Antibody Fv mutations against a Halomonas GFA family protein

The target is a GFA family protein from Halomonas sp.: MTESSTPQTAEGGCFCSAVRYRIIGPPLLSIICHCNTCRRTSSAPSVGWLTVNRGCFELLGDPLQQFTSSPGVERTFCAKCGSPITYVSTDDPDTVDITTLSLDHPELFPPSREMWLEHRVPWESSNKSLRQYPRDSSDGPYHGT

The starting Fv, numbered sequentially along each chain, is: VH: QVQLVQSGAEVKKPGSSVKVSCKASGYTGTSKSRHWVRQAPGQGLEWMGWISTSRGLEQYNEKFKGRVTITADKSTSTAYMELSSLRSEDTAVYYCARSTEDAYYWGQGTTVTVSS VL: DIQMTQSPSSLSASVGDRVTITCKASQNIRKHLAWYQQKPGKAPKSLISSATSKQSGVPSRFSGSGSGTDFTLTISSLQPEDFATYFCQQHFNSIETFGQGTKVEIK

Predicted complex (target, then binder):
């Protein structure tokens, strides 16, 4: 009874708490990306992304700083502590991706797909229980290990 | 400059299906996101659904769920909308659109007439 | 679903009049609202995005305002080419809904 009236929101932010945000309603997709750009911009073997409708992401605190990582792609981060927060592409303007691990409770948003496995570093294990792709979702299934 | 070009007008009988195409030209991109909206004669605009092939996402207006299928071919920059079990009230102009900056760029529309 | 309610449903006005059309959302959509103009037999034309941002080539007499649930399209001095139907649309969530439209007619 009371659980059905619980707001469908989740919050997150950067390491230093200067950037805070809210997502509203259920997310569209949760993934792990191994692409070269994600690896280098986050200095990590892979990055978790949570996709929401563009209007369902709301900043609550300080504004984000941004940079263009490739044509039509803007990535944002906290200007004070560097935590990466969002990814937006002009080729897919209806959505925004949010770094899953910047959410207060990232355990509530397990990934269902693993992307860009052809760029995976050899010492980073893949999760074969996920749907696996060599590049983006428009490609066929990933067959390497 | 992106141009959206839709397939030509169609006349259909009740109970049949129609498949409308929407090709993007004059611009290149990696994602082929498309929205579909219809407008019955003298009526307002009714959102039907959308697709993103790069993300493998599609969503439909619940009103049409079960009768509408939206697909896309990334290699040809073409999206398709198929509406099955046609009824006379499905007579409308069907638009495809791309969004940007919280607004749509619209195709020219495809008139679908359902009559016996 | 987010309901978009426009008012009035139609209005009659003369060239030179100031015209105001309102759009009310059933919930807070912040600034995720667009305005469109549609003439008979034509696809809608985008006028305003993000509640207030005029699209390229849109005359200065058009302006959008509002945030949250209440939004307004204003035509400061109506011209003959402005007689058309106007729609609002929300872009807040996955089901992108439209207002029912406002027909602006010559008096």
């Amino acid at each position: 009874m009371t659980e059905s009236s619980t707001p469908q929101t989740a919050e997150g932010g950067c390491f230093c708490s200067a950037v805070r945000y809210r997502i509203i309603g259920p997310p569209l997709l949760s993934i792990i990306c191994h692409c070269n750009t994600c690896r280098r911009t986050s200095s990590a073997p892979s990055v978790g992304w949570l996709t929401v409708n563009r209007g369902c992401f709301e900043l609550l605190g300080d504004p984000l700083q941004q940079f263009t990582s490739s044509p039509g792609v803007e990535r944002t981060f906290c200007a004070k502590c560097g935590s990466p927060i969002t990814y937006v592409s002009t080729d897919d303007p209806d959505t925004v991706d949010i770094t899953t691990l910047s959410l207060d409770h990232p355990e509530l948003f397990p990934p269902s797909r693993e992307m860009w496995l052809e760029h995976r570093v050899p010492w980073e294990s893949s999760n074969k229980s996920l749907r696996q792709y060599p590049r983006d979702s428009s490609d066929g299934p990933y067959h390497g290990t | 400059q992106v141009q959206l070009v839709q397939s030509g007008a169609e006349v259909k009988k009740p109970g049949s299906s129609v498949k409308v195409s929407c090709k993007a030209s004059g611009y290149t991109g990696t994602s082929k996101s498309r929205h579909w909206v219809r407008q019955a004669p003298g009526q307002g605009l009714e959102w039907m659904g959308w697709i993103s092939t790069s993300r493998g996402l599609e969503q439909y207006n619940e009103k049409f769920k079960g009768r509408v299928t939206i697909t896309a071919d990334k290699s040809t920059s073409t999206a398709y909308m198929e509406l099955s079990s046609l009824r006379s009230e499905d007579t409308a102009v069907y638009y495809c659109a791309r969004s940007t900056e919280d607004a749509y760029y619209w195709g020219q529309g495809t008139t679908v007439t359902v009559s016996s | 679903d987010i309901q978009m309610t426009q008012s009035p449903s139609s209005l009659s006005a003369s060239v030179g009049d100031r015209v105001t059309i309102t759009c009310k959302a059933s919930q807070n959509i912040r600034k995720h609202l667009a305005w469109y103009q549609q003439k008979p037999g034509k696809a809608p034309k985008s006028l305003i995005s993000s509640a207030t941002s005029k699209q390229s080539g849109v005359p200065s007499r058009f302006s959008g305002s509002g945030s949250g649930t209440d939004f307004t399209l204003t035509i400061s001095s109506l011209q003959p080419e402005d007689f058309a139907t106007y729609f609002c649309q929300q872009h807040f969530n996955s089901i992108e809904t439209f207002g029912q439209g406002t027909k602006v007619e010559i008096k």

All structures here are computed, and every statement about binding rests on a prediction rather than a measurement.

Step 1 is heavy-chain G29T + light-chain F92W. Gly29 grazes target Asp91, while Phe92 rests against target Gly55 and shares a backbone hydrogen bond with it. The pair is predicted to weaken binding, so the starting design remains the template. Thr29 adds no contact, and Trp92 still meets Gly55 but without the hydrogen bond. Light-chain Arg30 loses its bonds to the backbone of target Gly55 and Phe57, and heavy-chain His35 its packing against target Asp94. The bulky indole may unsettle the Gly55 loop, though neither mutation is tested alone.

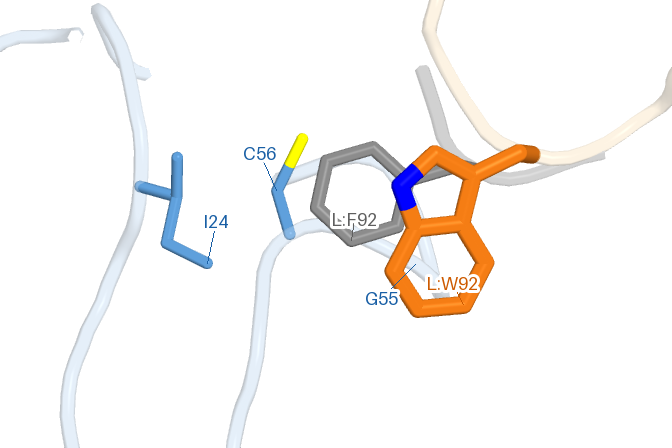
Light-chain F92W near target Ile24, Gly55 and Cys56, with the old side chain gray, the new one orange and target residues blue. These views use one predicted model apiece and draw its polar contacts as dashes; only those that persist from model to model count as bonds in the text.

Step 2 is heavy-chain S99R + light-chain F92S. Ser99, in CDR-H3, hydrogen-bonds to target Asp94, and Phe92, in CDR-L3, lies against target Gly55. This design is predicted to bind more tightly and becomes the template. Arg99 forms a salt bridge with Asp94 and packs against it and target Pro93, while Ser92 only brushes target Gly55 and Cys56. The new charge pair plausibly outweighs the lost light-chain contacts, but the two effects cannot be separated.

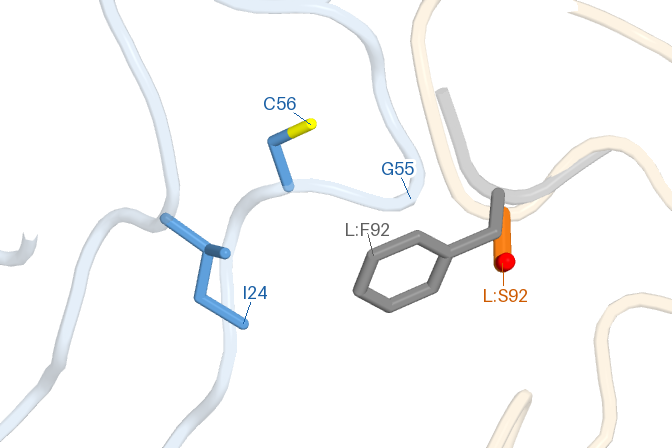
Light-chain F92S with target Ile24, Gly55 and Cys56.

Step 3 makes light-chain N93H in CDR-L3, where the asparagine lightly touches target Asn53 and Cys56. Predicted binding is about the same, and the template stands. His93 also reaches target Ile24, but all its contacts remain glancing, probably too much so to matter.

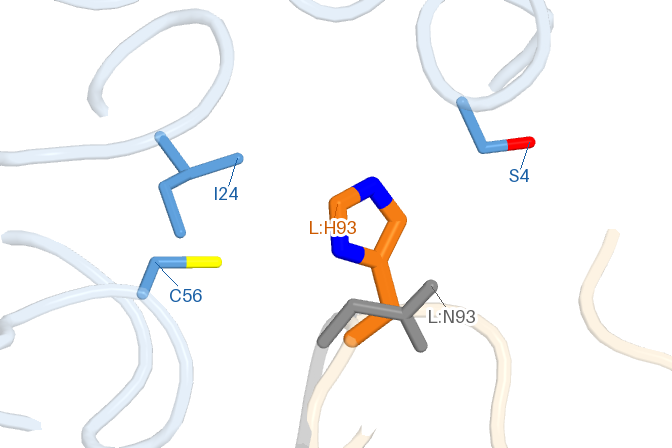
Light-chain N93H with target Ser4, Ile24 and Cys56.

Step 4 is heavy-chain S31L, at a CDR-H1 serine that skims target Asp91. The mutation is predicted to leave binding essentially unchanged and is not kept. Leu31 finds no lasting partner, so its hydrophobic surface seems to go unused. Elsewhere, heavy-chain Asp102 gains a salt bridge with target Arg54, without evident benefit.

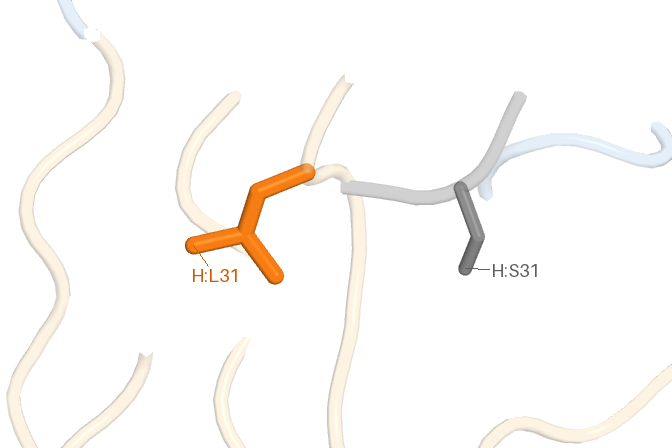
Heavy-chain S31L, with the old binder laid onto the new pose and no target residue close enough to draw.

Step 5 makes light-chain H32F in CDR-L1, where the histidine sits against target Gly55. The mutation is predicted to strengthen binding and joins the template. Phe32 covers both Gly55 and target Arg54, and the salt bridge from heavy-chain Asp102 to Arg54 appears again. Since that bridge brings no gain in step 4, the likelier cause is the larger, less polar ring, which suits the exposed backbone of a glycine and the aliphatic stem of an arginine.

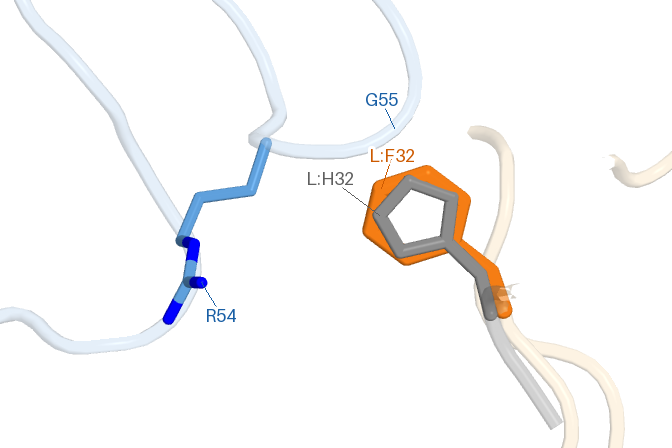
Light-chain H32F with target Arg54 and Gly55.

Step 6 is light-chain N93S, replacing the asparagine that grazes target Asn53 and Cys56. The design is predicted to bind about as tightly as the template, which keeps Asn93. Ser93 has no steady contact with the target. Together with step 3, this suggests that the side chain here contributes little.

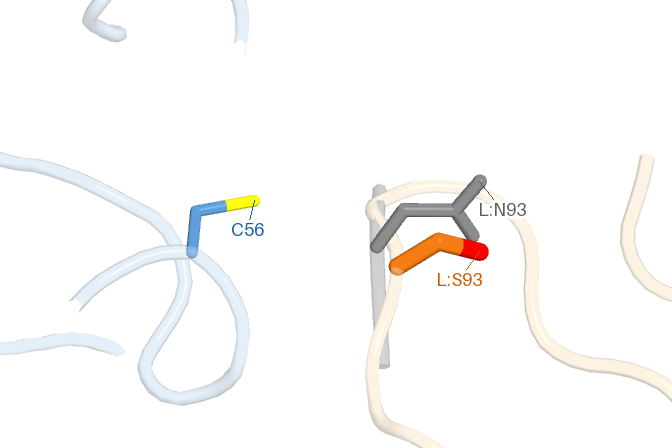
Light-chain N93S with target Cys56.

Step 7, heavy-chain D102Y, replaces the CDR-H3 aspartate paired with target Arg54. Predicted binding holds level, and Asp102 stays. Tyr102 makes no persistent contact, while light-chain Asn93 gains a backbone hydrogen bond to target Asn53. Either that bond compensates or the salt bridge is worth little, as step 4 also suggests.

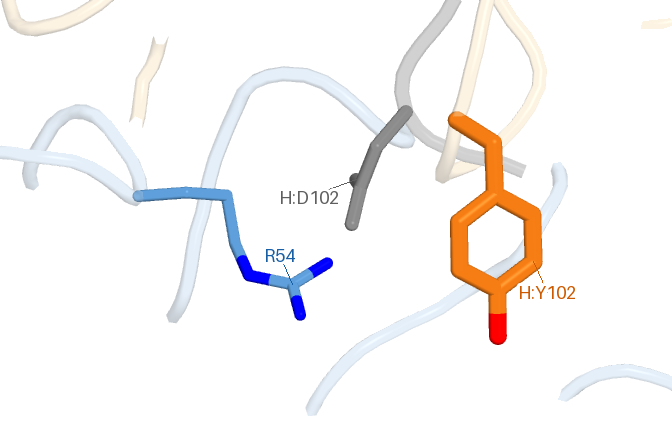
Heavy-chain D102Y with target Arg54.

Step 8 is heavy-chain S54R in CDR-H2. Ser54 hydrogen-bonds to target Asp92 and pairs backbone to backbone with target Ser137. No clear change in binding is predicted, so the template is retained. Arg54 of the heavy chain preserves the backbone bond, forms a salt bridge with Asp92 and leans on target Asp136. The cost of desolvating and ordering a long side chain may cancel these gains.

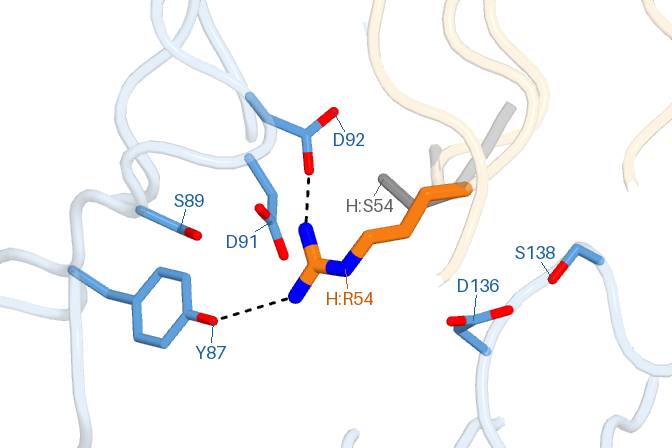
Heavy-chain S54R among target residues including Asp91, Asp92 and Asp136.

Step 9 makes heavy-chain S31N, at the serine in faint contact with target Asp91. It is predicted neither to strengthen nor to weaken binding and is set aside. Asn31 settles against target Pro93, and heavy-chain Ser33 gains a hydrogen bond to target Asp94. With serine, leucine and asparagine faring alike, position 31 appears peripheral.

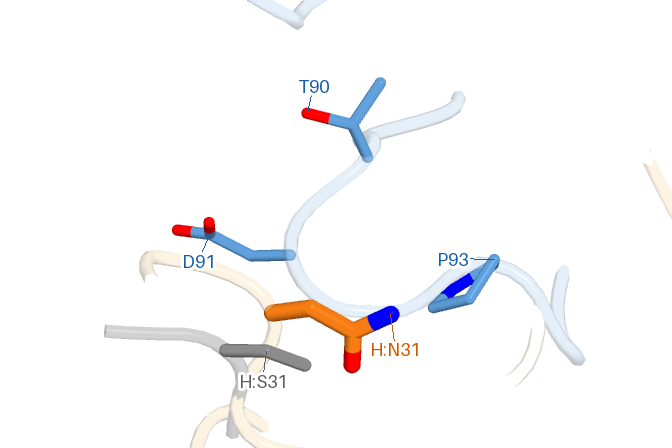
Heavy-chain S31N with target Thr90, Asp91 and Pro93.

Step 10 is heavy-chain S52N, at a CDR-H2 serine that hydrogen-bonds to target Asp92. Predicted binding stays much as it is, and Ser52 remains. Asn52 bonds to the same aspartate. Heavy-chain Ser33 and Arg55 gain hydrogen bonds to target Asp94 and Thr51 respectively, while heavy-chain Asp102 loses its bridge to target Arg54. One small hydrogen-bond donor apparently serves as well as another.

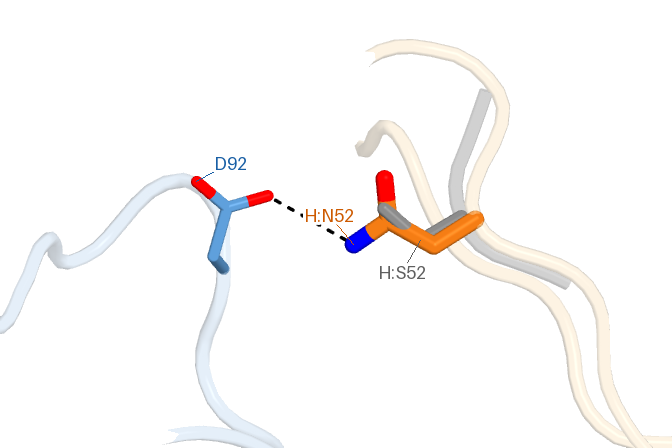
Heavy-chain S52N with target Asp92.

Step 11 makes heavy-chain R55S in CDR-H2. Arg55 has a salt bridge with target Asp97 and a backbone hydrogen bond to target Arg113. The variant is predicted to bind comparably and is not carried forward. Ser55 keeps the backbone bond but not the bridge, and heavy-chain Gly56 loses its own bond to Arg113. New hydrogen bonds, from heavy-chain Trp50 to target Asp94 and from light-chain Asn93 to target Asn53, may offset the losses.

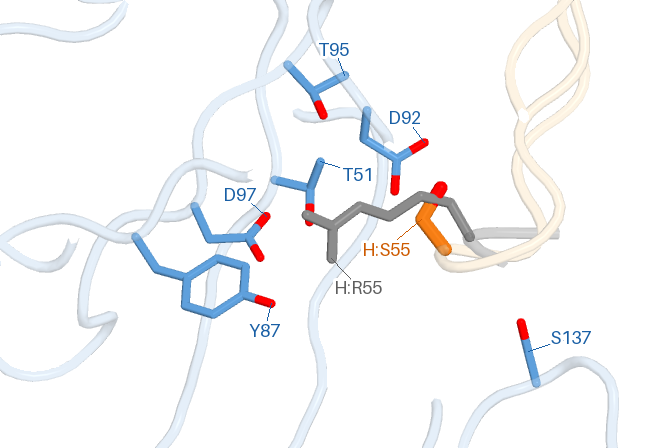
Heavy-chain R55S among target residues including Asp92, Thr95 and Asp97.

Step 12 is heavy-chain S54K + G56D. Ser54 bonds to target Asp92 and Ser137, and the Gly56 backbone to target Arg113. The pair has little effect on predicted binding, leaving the template as it is. Lys54 bridges to Asp92 and meets target Asp136, as arginine does in step 8, and both backbone bonds survive. Heavy-chain Ser33 and Arg55 again pick up bonds to target Asp94 and Thr51. Both positions may work mainly through their backbones, although opposing effects could be cancelling.

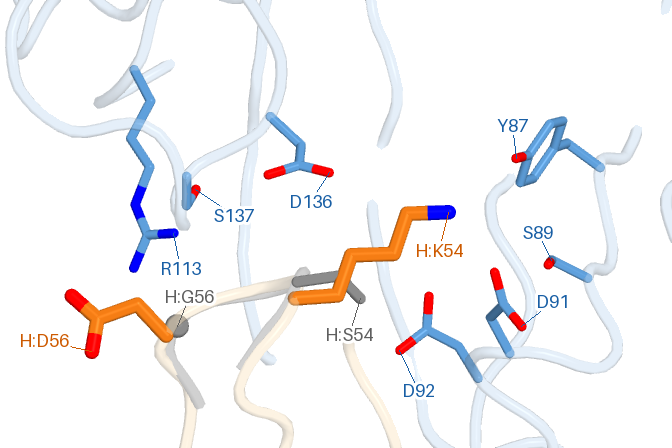
Heavy-chain S54K + G56D among target residues including Asp92, Arg113, Asp136 and Ser137.

Step 13 is heavy-chain S54K + L57P. Ser54 holds target Asp92 and Ser137, while Leu57, also in CDR-H2, packs against target Leu28. This design is predicted to bind far more weakly and is dropped. Pro57 scarcely reaches Leu28, and Lys54 has only glancing contacts, with no bond to Ser137. Heavy-chain Gly56 and Lys74 lose their bonds to target Arg113 and Ser138. New contacts from heavy-chain Ser33 to target Asp94 and heavy-chain Trp50 to Leu28 do not make up the difference. Because Lys54 is tolerated in step 12, proline is the likely cause, removing hydrophobic contact and perhaps distorting the loop.

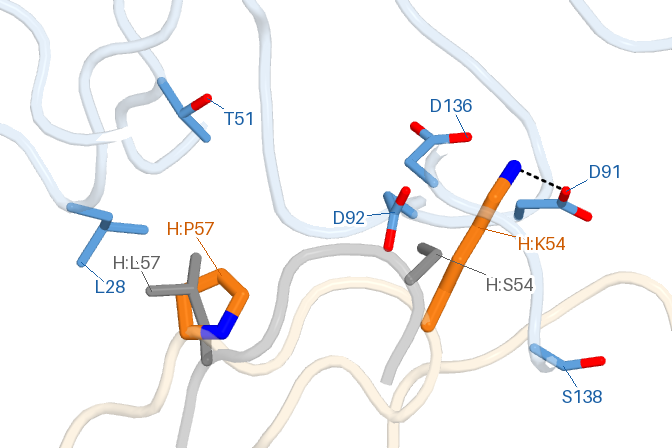
Heavy-chain S54K + L57P among target residues including Leu28, Asp91, Asp92 and Asp136.

Step 14 makes heavy-chain T53P, at a CDR-H2 threonine that just brushes target Ser137 and Ser138. The mutation is predicted to strengthen binding and enters the template. Pro53 touches the same residues just as lightly, so its own contacts do not explain the gain. Hydrogen bonds appear elsewhere: heavy-chain Ser33 pairs backbones with target Asp91, heavy-chain Trp50 bonds to target Asp94, and light-chain Asn93 to target Asn53. Proline restricts backbone rotation and may hold the loop in a shape that seats the whole Fv better.

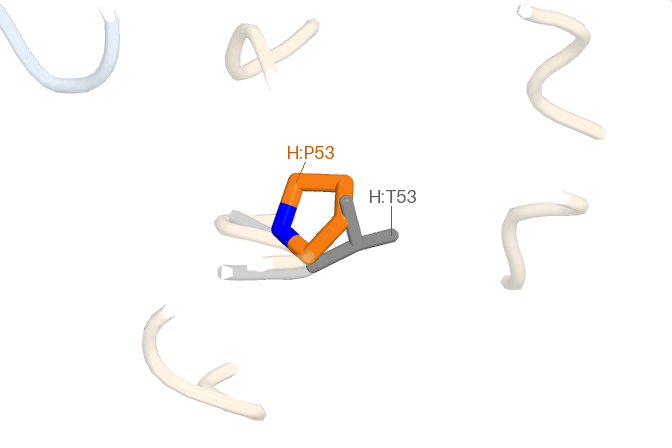
Heavy-chain T53P, with no target residue close enough to draw.

Step 15 is heavy-chain R55K. In this template Arg55 forms salt bridges with target Asp92 and Asp97, a hydrogen bond to target Thr95, and backbone bonds to target Arg113 and Ser137. Binding is predicted to be roughly equal, and Arg55 stays. Lys55 keeps the Asp97 bridge and the backbone bonds and lies against target Thr51 and Asp92, but gives up the Asp92 bridge and the Thr95 bond. As with serine in step 11, the backbone seems to matter more than the side chain.

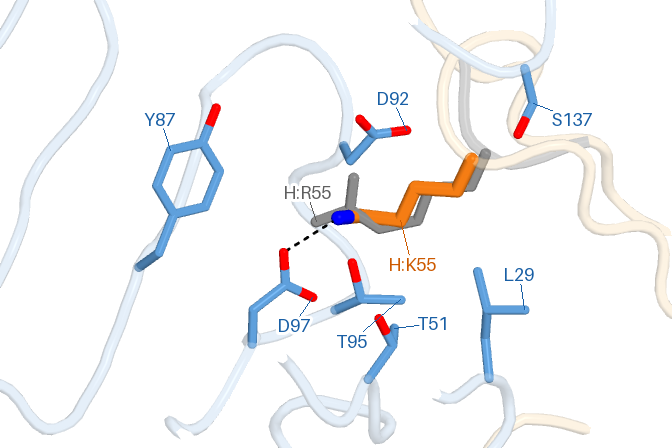
Heavy-chain R55K among target residues including Thr51, Asp92, Thr95 and Asp97.

The best design carries heavy-chain T53P + S99R and light-chain H32F + F92S, and is predicted to bind far more tightly than the start: VH: QVQLVQSGAEVKKPGSSVKVSCKASGYTGTSKSRHWVRQAPGQGLEWMGWISPSRGLEQYNEKFKGRVTITADKSTSTAYMELSSLRSEDTAVYYCARRTEDAYYWGQGTTVTVSS VL: DIQMTQSPSSLSASVGDRVTITCKASQNIRKFLAWYQQKPGKAPKSLISSATSKQSGVPSRFSGSGSGTDFTLTISSLQPEDFATYFCQQHSNSIETFGQGTKVEIK

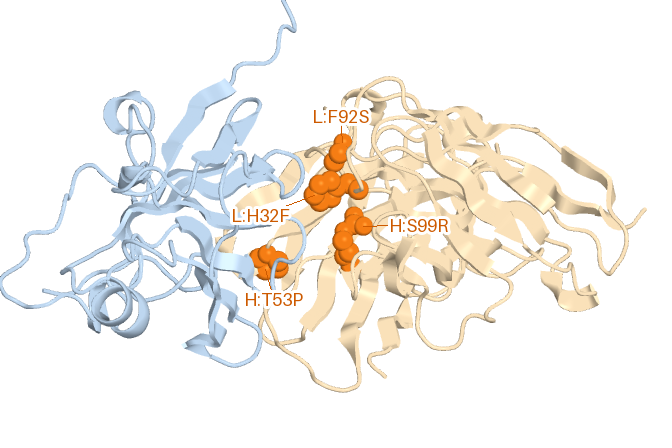
The whole final complex, with the target pale blue, the binder pale orange and side chains that differ from the start as orange spheres.

In this confidently modelled interface, the predictions favor surrounding the target's acidic Asp91 to Asp94 loop with positive charges and hydrogen-bond donors. On the heavy chain, Arg99, His35 and Trp50 meet target Asp94, Lys32 and Ser33 meet target Asp91, and Ser52, Ser54 and Arg55 meet target Asp92. They also favor proline at heavy-chain 53, leucine at heavy-chain 57 against target Leu28 and Leu29, and intact CDR-H2 backbone bonds to target Arg113 and Ser137. On the light chain, they favor a nonpolar aromatic ring at 32 over target Arg54 and Gly55, with Arg30 bonding to the adjacent target backbone and a small residue acceptable at 92.

Heavy-chain 31, 52, 54, 55, 56 and 102 and light-chain 93 tolerate substitution without predicted gain, even when a salt bridge is added. The changes to avoid are proline at heavy-chain 57 and, less certainly, tryptophan at light-chain 92 or threonine at heavy-chain 29, each seen only alongside another mutation.